# Antibody substitutions at the surface of an XRE-family regulator

The target was a transcriptional regulator from Selenomonadaceae containing an XRE-family helix-turn-helix domain.

Target sequence: MDTIGYYIRTRRQELNMSQVELGEKIGKSSQVISNWERGYTKGVSVEDLKNLARALDVDIKYFFPAIGNAQAKCPPVVDKRLQKIIHIYPQLDEHTKDIIDAVIKVAKRRMK

Starting antibody Fv, numbered sequentially along each chain: VH: QITLKESGPTLVKPTQTLTLTCTFSGFSLTEERVPVSWIRQPPGKALEWLASIFPRDSKVYNPSLKSRLTVTKDTSKNQVVLTMTNMDPVDTATYYCARLENFLIVYWGQGTLVTVSS VL: DIQMTQSPSSLSTSVGDRVTITCRASQDIGEYVAWYQQKPGKAPKLLIYDADTLHSGVASRFSGSGSGTDFTFTISSLQPEDVATYFCQQDDTANPTFGQGTKLEIK

Predicted starting complex, target first:
Amino acid sequence: MDTIGYYIRTRRQELNMSQVELGEKIGKSSQVISNWERGYTKGVSVEDLKNLARALDVDIKYFFPAIGNAQAKCPPVVDKRLQKIIHIYPQLDEHTKDIIDAVIKVAKRRMK
Amino acid sequence: QITLKESGPTLVKPTQTLTLTCTFSGFSLTEERVPVSWIRQPPGKALEWLASIFPRDSKVYNPSLKSRLTVTKDTSKNQVVLTMTNMDPVDTATYYCARLENFLIVYWGQGTLVTVSS
Amino acid sequence: DIQMTQSPSSLSTSVGDRVTITCRASQDIGEYVAWYQQKPGKAPKLLIYDADTLHSGVASRFSGSGSGTDFTFTISSLQPEDVATYFCQQDDTANPTFGQGTKLEIK
Repeated sequence: MDTIGYYIRTRRQELNMSQVELGEKIGKSSQVISNWERGYTKGVSVEDLKNLARALDVDIKYFFPAIGNAQAKCPPVVDKRLQKIIHIYPQLDEHTKDIIDAVIKVAKRRMK
Repeated sequence: QITLKESGPTLVKPTQTLTLTCTFSGFSLTEERVPVSWIRQPPGKALEWLASIFPRDSKVYNPSLKSRLTVTKDTSKNQVVLTMTNMDPVDTATYYCARLENFLIVYWGQGTLVTVSS
Repeated sequence: DIQMTQSPSSLSTSVGDRVTITCRASQDIGEYVAWYQQKPGKAPKLLIYDADTLHSGVASRFSGSGSGTDFTFTISSLQPEDVATYFCQQDDTANPTFGQGTKLEIK
């Protein structure tokens, strides 16, 4: 699974840049860079992403390979329940598929 | 099972150009976006990194050797090719190709000894 | 280039002994150190990554520690099959550099 940290480290290494060097360019410690790359933080702020894009000489979209650009078919995070549904759905008979459609239709009404 | 195999000449004369090919089995370079590296080891000495090619086709070279090295990827043949010009007896080494996984050098080829002598 | 200075260059010890090998980086590389085992005529095998994490399928007698510039590799109880040369490697940059290796032998 590709994360923002994966793309940060990949691009940094394409430029043969150390984590210390990247940190210096964006005003962060090497430990902050390491934590982002290794996934020890919950996220990277929009401002930090802008600074990273500038320092790494990429468009900010680089960190988010878009479905349209990369031709990806799945969302970045897949719910385990959703994954089970995707796996078994082609094997279901039409009656069961119709029940699923009806449940979705009712649920959509409740979403307002 | 992922395997890598280096192929090319084992004996090269000084000043000649070395071309080594790494052929991958058990995965596809088109389906998997992983960096590939070339690394050499002179007899009895430390490993020395030569070059890497990244999934976006960017290339990074050992600065001390960069003028002599070219790395390319042929995804249709599932191969990565290293070219090293102006070979010298000090370039005698075992040459490895390697596949990185999560930035780690996990899969190594068996290596091919290239001897540079008259 | 980030230099990796490894110590000792060779080590001879007994089965069951604790083995310690050290590696020093010329600059702060955080936890981006890997340790490899290499037997004669073979490619290196990855043992430890991120300074302290065992690679899949590696025996638990192998361990690593350290952060910043100073790193340690340990074999808790040496086994006959552990005779090999061991290397540290920094993987902070795309230009990995390797320690010169420690040749481990059994008395």

Every structure here was predicted, and every binding outcome was inferred from those predictions rather than measured.

## 1. Light-chain Asn95Lys

Light-chain Asn95Lys, in CDR-L3, was predicted to weaken binding, so the starting design remained the running best. Asparagine had made a backbone hydrogen bond to target Asn16, whereas lysine only grazed that residue. The long, charged side chain may have shifted the loop enough to break the bond.

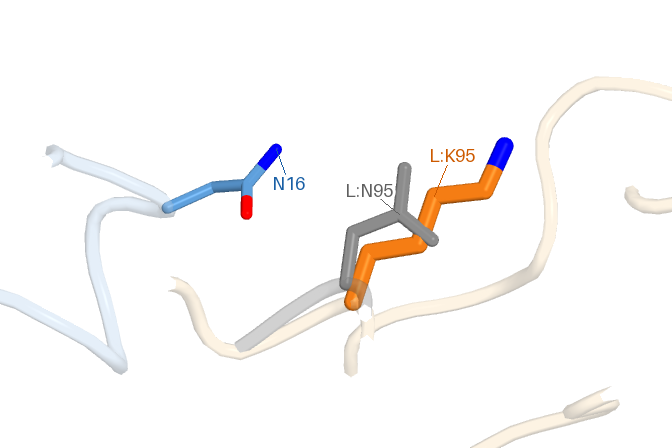
Light-chain Asn95Lys beside target Asn16, with the old side chain in gray, the new one in orange and the target in blue. Throughout, dashed lines are the polar contacts of just the one model drawn; some don't hold up in repeat predictions, and the text doesn't count them.

## 2. Heavy-chain Glu31Asp with light-chain His55Gln, Asp92Glu and Asn95Pro

Combining heavy-chain Glu31Asp with light-chain His55Gln, Asp92Glu and Asn95Pro was predicted to destabilize the complex greatly, and the design was discarded. No reliable binding arrangement emerged.

The first two positions had lacked steady target contacts. Light-chain Asp92, however, had formed a salt bridge with target Arg12, backbone hydrogen bonds to Arg12 and Gln13, and a hydrogen bond to the Gln19 backbone, while packing against Ser18 and Gln19. A longer acid could have strained this network, and proline could have distorted CDR-L3, but their effects were not separable.

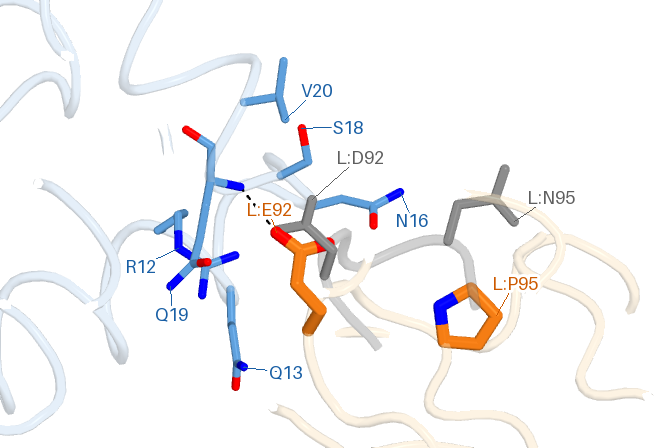
Light-chain Asp92Glu and Asn95Pro with target Arg12, Gln13, Asn16, Ser18 and Gln19.

## 3. Heavy-chain Phe54Leu with light-chain Asp28Thr, Tyr32Phe and Asp92Asn

Heavy-chain Phe54Leu with light-chain Asp28Thr, Tyr32Phe and Asp92Asn was predicted to weaken binding sharply and was not kept. The antibody could not be placed with confidence, leaving only the old contacts as evidence.

Heavy-chain Phe54 had packed against target Gln13 and Glu14, while light-chain Asp28 and Tyr32 had hydrogen-bonded to target Ser30 and Glu37, respectively. Though modest in shape, the substitutions removed the tyrosine hydroxyl and the charge that paired with target Arg12, either of which may have mattered.

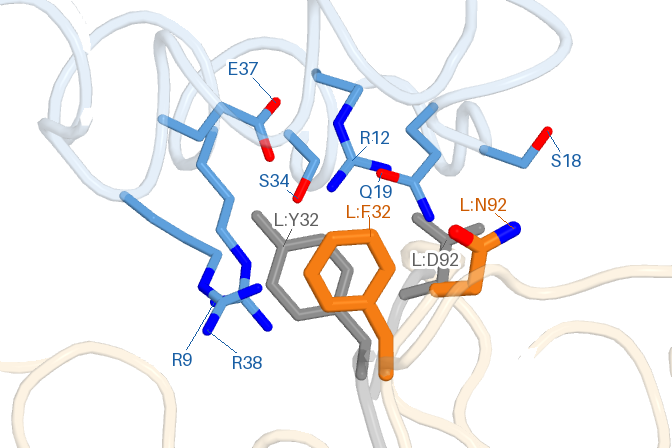
Light-chain Asp92Asn and Tyr32Phe, laid onto the earlier pose, with target Arg9, Arg12, Gln19, Glu37 and Arg38.

## 4. Light-chain Asp91Ser

Light-chain Asp91Ser, in CDR-L3, was predicted to strengthen binding and gave the new running best. Serine kept the backbone hydrogen bonds to target Arg9 and Gln13 but gave up the salt bridge with Arg9. The contacts alone did not explain the gain. One possibility is that stripping water from the carboxylate had cost more than the ion pair repaid.

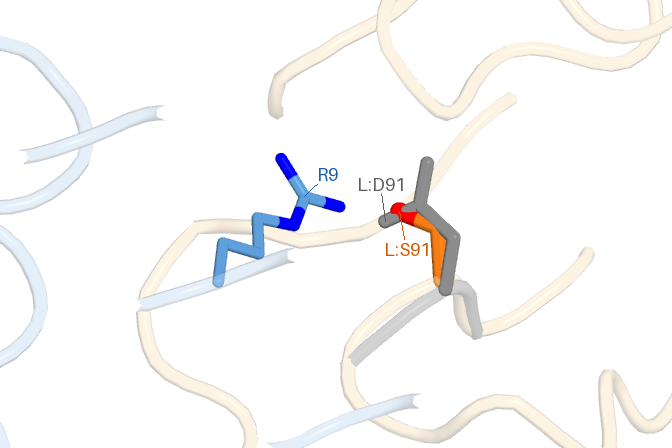
Light-chain Asp91Ser beside target Arg9.

## 5. Light-chain Tyr32Glu

Light-chain Tyr32Glu, in CDR-L1, was predicted to destabilize the complex severely, and tyrosine stayed. It had packed against target Arg9, Gln19 and Arg38 and hydrogen-bonded to Glu37. Glutamate instead made salt bridges with both arginines and a hydrogen bond to Gln19, while light-chain Asp28 lost its bond to target Ser30. Matching charges apparently could not replace a broad aromatic surface and its hydroxyl.

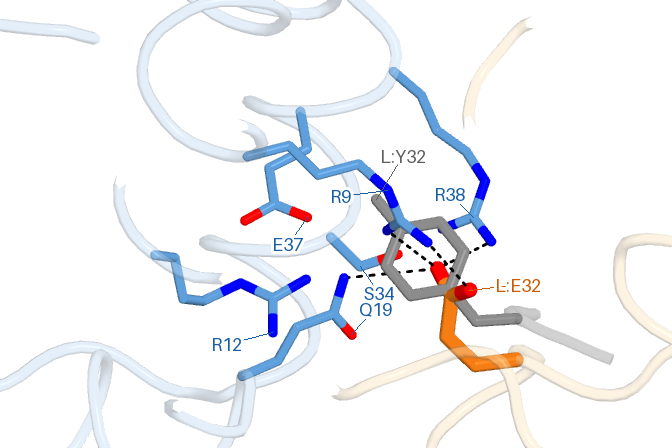
Light-chain Tyr32Glu among target Arg9, Gln19, Glu37 and Arg38.

## 6. Light-chain Ile29Val, Tyr32Phe, Asp92Pro and Thr93Val

Together, light-chain Ile29Val, Tyr32Phe, Asp92Pro and Thr93Val were predicted to weaken binding greatly and were dropped. The modelled complex was too uncertain to reveal new contacts. Previously, light-chain Ile29 had made a backbone hydrogen bond to target Gln19, and light-chain Thr93 had rested against target Ser18. Proline at position 92 was a plausible source of harm, since it lacks both a carboxylate and a backbone NH, but the tyrosine hydroxyl was also missing.

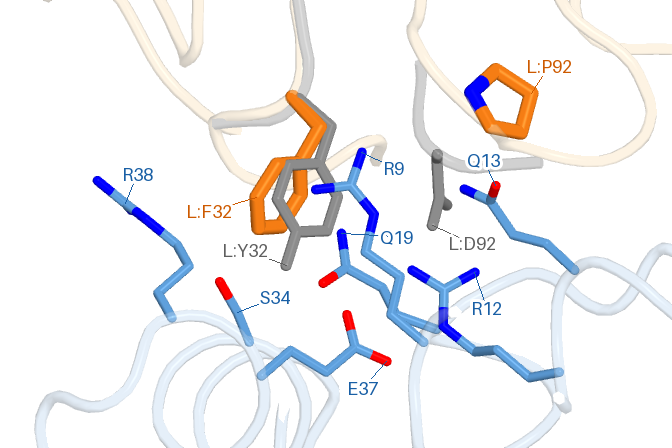
Light-chain Tyr32Phe and Asp92Pro, laid onto the earlier pose, with target Arg9, Arg12, Gln13, Gln19 and Glu37.

## 7. Heavy-chain Arg56Ser

Heavy-chain Arg56Ser, in CDR-H2, left predicted binding essentially unchanged and was not adopted. Arginine had paired with target Glu14 and packed against Tyr62, but had also sat near the positive charge of target Arg11. Serine simply hydrogen-bonded to Glu14, so relief from repulsion may have offset the lost attraction.

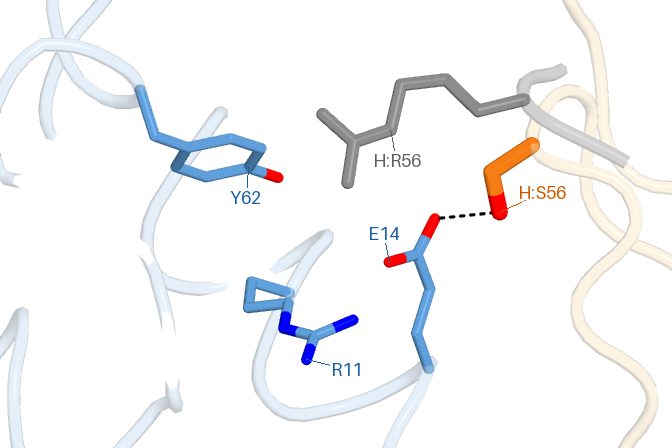
Heavy-chain Arg56Ser with target Arg11, Glu14 and Tyr62.

## 8. Light-chain Ile29Phe, Gly30Glu, Glu31Arg and Asp92Glu

Light-chain Ile29Phe, Gly30Glu, Glu31Arg and Asp92Glu were predicted to destabilize the complex markedly, leaving design 4 as the running best.

Light-chain Glu30 gained a hydrogen bond to target Ser30 and packing nearby. However, light-chain Arg31 put a positive charge beside target Arg38 where a salt bridge had been. Light-chain Glu92 also failed to form the salt bridge with target Arg12, and position 29 lost its bond to target Gln19. These losses probably outweighed the added contacts.

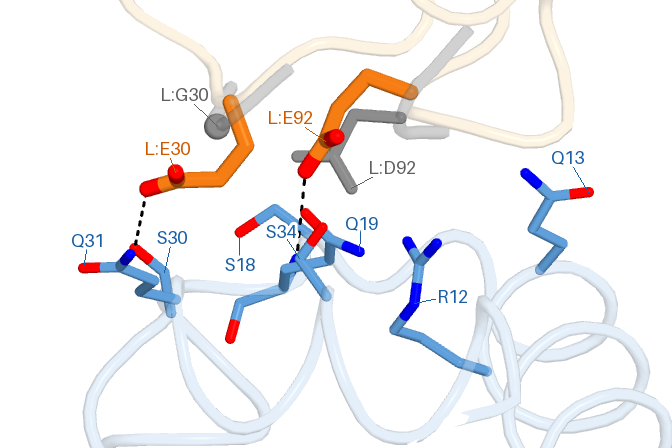
Light-chain Asp92Glu and Gly30Glu with target Arg12, Gln19, Ser30, Gln31 and Ser34.

## 9. Heavy-chain Pro35Ile with light-chain Glu31Asp, Asp52Ser and Ser91Thr

Heavy-chain Pro35Ile with light-chain Glu31Asp, Asp52Ser and Ser91Thr was predicted to stabilize the complex, and all four entered the running best.

The shorter light-chain Asp31 kept the salt bridge with target Arg38, though it no longer packed there or bonded to Ser34. Light-chain Thr91 preserved the backbone bonds, and the other two positions still lacked steady contacts. New packing joined heavy-chain Arg33 to target Tyr6, heavy-chain Phe54 to target Thr10, and light-chain Asp50 to target Arg38, although light-chain Ala94 stopped packing against target Asn16. The loops may have settled more snugly, but no single substitution could be credited.

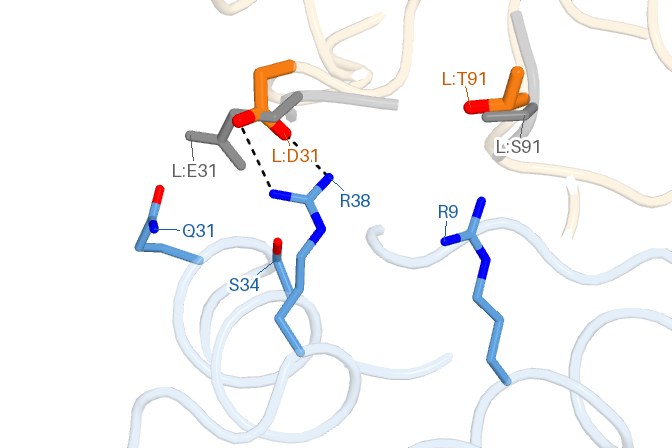
Light-chain Ser91Thr and Glu31Asp with target Arg9, Gln31, Ser34 and Arg38.

## 10. Heavy-chain Ser58Asn

With heavy-chain Ser58Asn, in CDR-H2, predicted stability was about the same, and the running best stood. Both residues packed against target Glu14, and asparagine added a hydrogen bond to it. Such a bond may bring little when it merely replaces one to water.

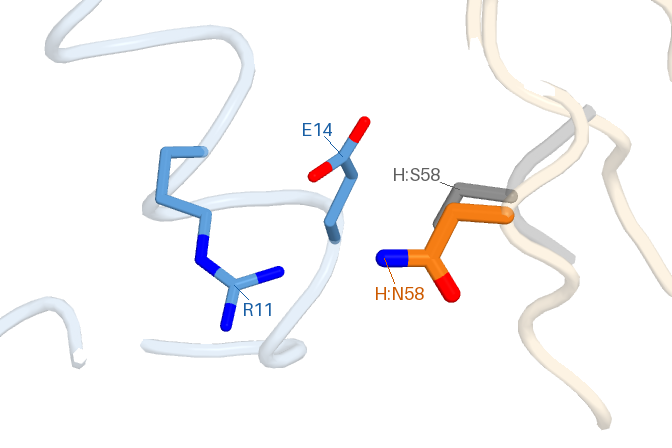
Heavy-chain Ser58Asn beside target Arg11 and Glu14.

## 11. Light-chain Val33Leu

Light-chain Val33Leu was predicted neither to strengthen nor to weaken binding appreciably, and valine was retained. Neither residue made steady contact with the target, and CDR-L1 apparently accommodated the larger hydrophobic side chain.

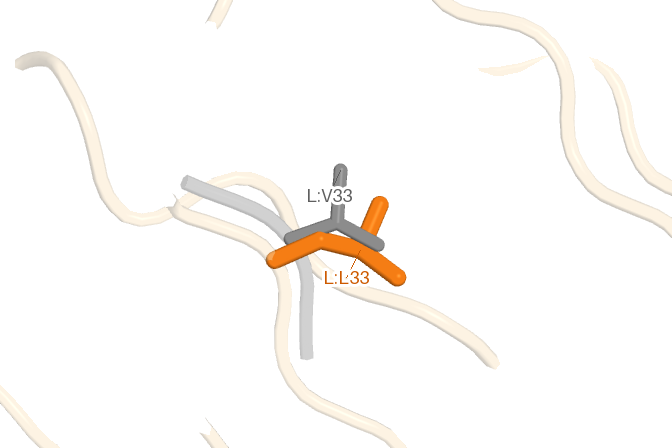
Light-chain Val33Leu, with no target residue close enough to draw.

## 12. Heavy-chain Thr30Ser and Leu100Asn with light-chain Asp31Lys and Asp92Glu

The design carrying heavy-chain Thr30Ser and Leu100Asn with light-chain Asp31Lys and Asp92Glu was predicted to weaken binding greatly and was set aside.

Neither heavy-chain position engaged the target, and this time light-chain Glu92 reproduced the contacts of aspartate. Target Arg38, however, lost its salt bridges to both light-chain position 31 and light-chain Asp50, and light-chain Ile29 lost its bond to target Gln19. The charge reversal was a likely contributor, although strain from the other substitutions could not be excluded.

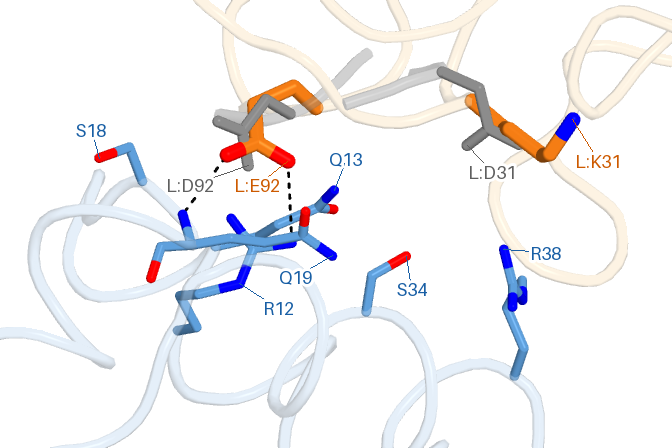
Light-chain Asp92Glu and Asp31Lys with target Arg12, Gln13, Gln19, Ser34 and Arg38.

## 13. Light-chain Asp92Tyr

On its own, light-chain Asp92Tyr was predicted to destabilize the complex severely, so aspartate remained. Tyrosine preserved the position's hydrogen bonds and packing but could not form the salt bridge with target Arg12. Light-chain Ile29 and Tyr32 also lost contacts with target Gln19, and new heavy-chain contacts with target Tyr6 and Pro65 did not compensate. This suggested that the site needed a compact, negatively charged side chain.

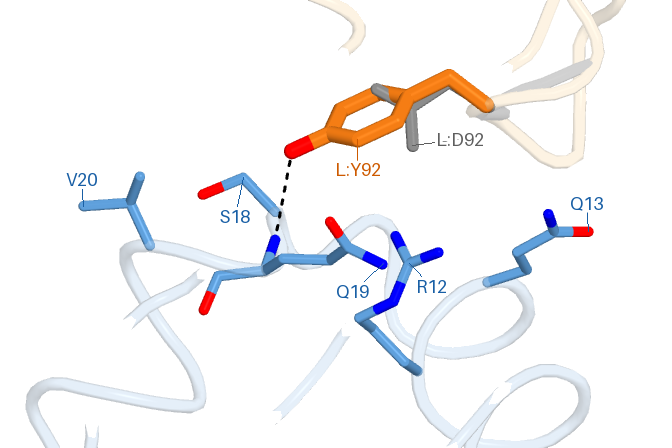
Light-chain Asp92Tyr with target Arg12, Gln13, Ser18 and Gln19, the old binder laid onto the new pose.

## 14. Heavy-chain Phe103Trp with light-chain Asp28Ile, Thr91Ser and Asn95Gly

Heavy-chain Phe103Trp with light-chain Asp28Ile, Thr91Ser and Asn95Gly made little difference to predicted binding and was not carried forward.

In CDR-H3, tryptophan kept the packing against target Tyr6, Arg9 and Thr10 and also reached Gln13. Light-chain position 28 stayed peripheral, and positions 91 and 95 kept their backbone bonds, though Ile29 lost its own. Either these sites were tolerant or small gains and losses cancelled.

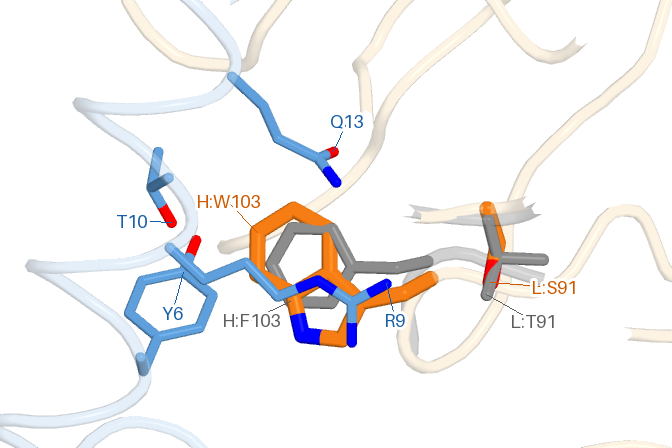
Heavy-chain Phe103Trp and light-chain Thr91Ser with target Tyr6, Arg9, Thr10 and Gln13, the old binder laid onto the new pose.

## 15. Heavy-chain Phe103Ala with light-chain Ile29Pro, Tyr32Arg and Asp92Arg

Heavy-chain Phe103Ala with light-chain Ile29Pro, Tyr32Arg and Asp92Arg was predicted to weaken binding drastically and was rejected. No dependable model of the complex resulted. The substitutions removed aromatic rings that had packed against target Arg9 and introduced positive charges at positions that had faced target Arg9, Arg12 and Arg38. Lost packing and repulsion were both plausible causes.

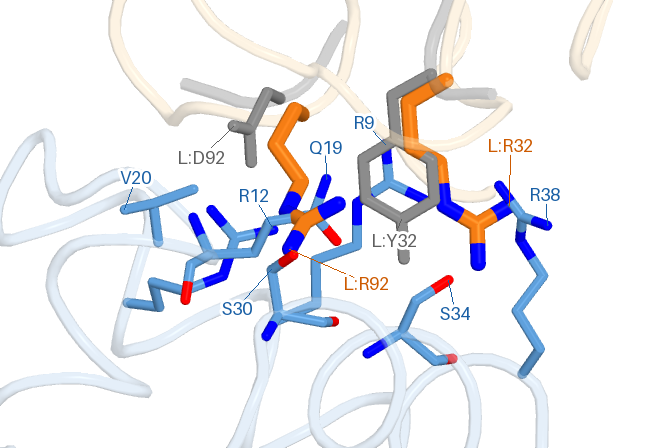
Light-chain Asp92Arg and Tyr32Arg, laid onto the earlier pose, with target Arg9, Arg12, Gln19 and Arg38.

## 16. Heavy-chain Phe54Leu, Ser58Asn and Val60Leu with light-chain Thr93Ala

Heavy-chain Phe54Leu, Ser58Asn and Val60Leu with light-chain Thr93Ala were predicted to destabilize the complex greatly, and design 9 remained the running best.

Heavy-chain Leu54 still packed against target Glu14 but no longer against Thr10 or Gln13. The other substituted positions, formerly packed against target Glu14, Asn16 or Ser18, made only glancing contacts, and light-chain Ala94 lost its backbone bond to target Asn16. Because Ser58Asn alone had been neutral, the other changes were likelier causes of the looser fit.

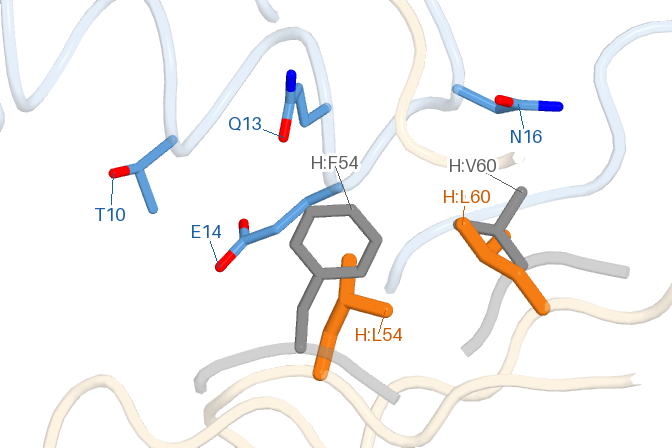
Heavy-chain Phe54Leu and Val60Leu with target Thr10, Gln13, Glu14 and Asn16.

## 17. Heavy-chain Leu104Thr

Heavy-chain Leu104Thr left predicted stability much as it was and was not retained. Neither residue at this CDR-H3 position touched the target consistently, which may explain why the change in polarity mattered little.

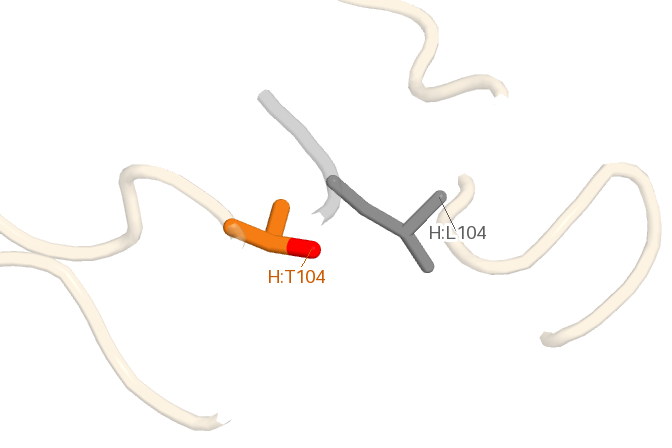
Heavy-chain Leu104Thr, with no target residue near enough to show.

## 18. Heavy-chain Ser58Asn and Asn102Asp with light-chain Asn95Gln and Pro96Gly

Heavy-chain Ser58Asn and Asn102Asp with light-chain Asn95Gln and Pro96Gly were predicted to strengthen binding, giving a new running best.

Heavy-chain Asn58 added a hydrogen bond to target Glu14, as it had without benefit in design 10. Light-chain Gln95 kept the backbone bond to target Asn16, and light-chain Thr93 gained packing there, while light-chain Ile29 lost its bond to target Gln19. Heavy-chain Asp102 and light-chain Gly96 made no steady contacts. Glycine may have relaxed CDR-L3, or the added acid may have suited the target's arginines from a distance, but the contacts did not settle the cause.

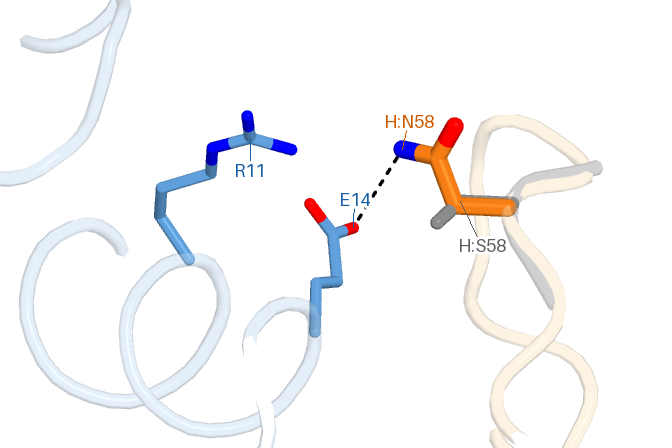
Heavy-chain Ser58Asn with target Arg11 and Glu14, the old binder laid onto the new pose.

## What the predictions favored

Design 18 was the overall best and was predicted to bind far more strongly than the start. It carried heavy-chain Pro35Ile, Ser58Asn and Asn102Asp, and light-chain Glu31Asp, Asp52Ser, Asp91Thr, Asn95Gln and Pro96Gly.

Final sequence: VH: QITLKESGPTLVKPTQTLTLTCTFSGFSLTEERVIVSWIRQPPGKALEWLASIFPRDNKVYNPSLKSRLTVTKDTSKNQVVLTMTNMDPVDTATYYCARLEDFLIVYWGQGTLVTVSS VL: DIQMTQSPSSLSTSVGDRVTITCRASQDIGDYVAWYQQKPGKAPKLLIYDASTLHSGVASRFSGSGSGTDFTFTISSLQPEDVATYFCQQTDTAQGTFGQGTKLEIK

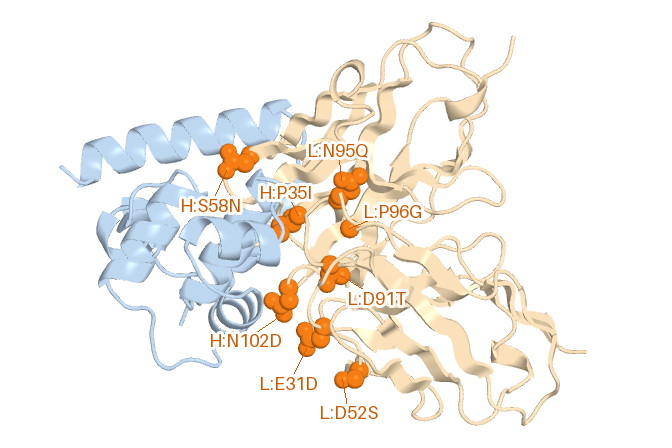
The final complex, with the target in pale blue, the binder in pale orange and side chains that differ from the start as orange spheres.

In the light chain, the predictions favored aspartate at position 92 against target Arg12 and Gln19, acids at 31 and 50 beside target Arg38, and tyrosine at 32 packed against target Arg9, Gln19 and Arg38. Light-chain positions 91 and 95 acted through backbone bonds. Small, neutral serine or threonine suited the former, while asparagine, glutamine or glycine preserved the bond at the latter. The heavy chain supplied aromatic packing from positions 54 and 103 along the target helix spanning Tyr6 to Glu14, supported by heavy-chain Val60.

The predictions disfavored every design that replaced light-chain Asp92 or Tyr32, though most of those carried other substitutions too. They also argued against positive charge at light-chain 31, lysine at light-chain 95, and combinations that loosened the packing of CDR-H2 and CDR-L3 against the target.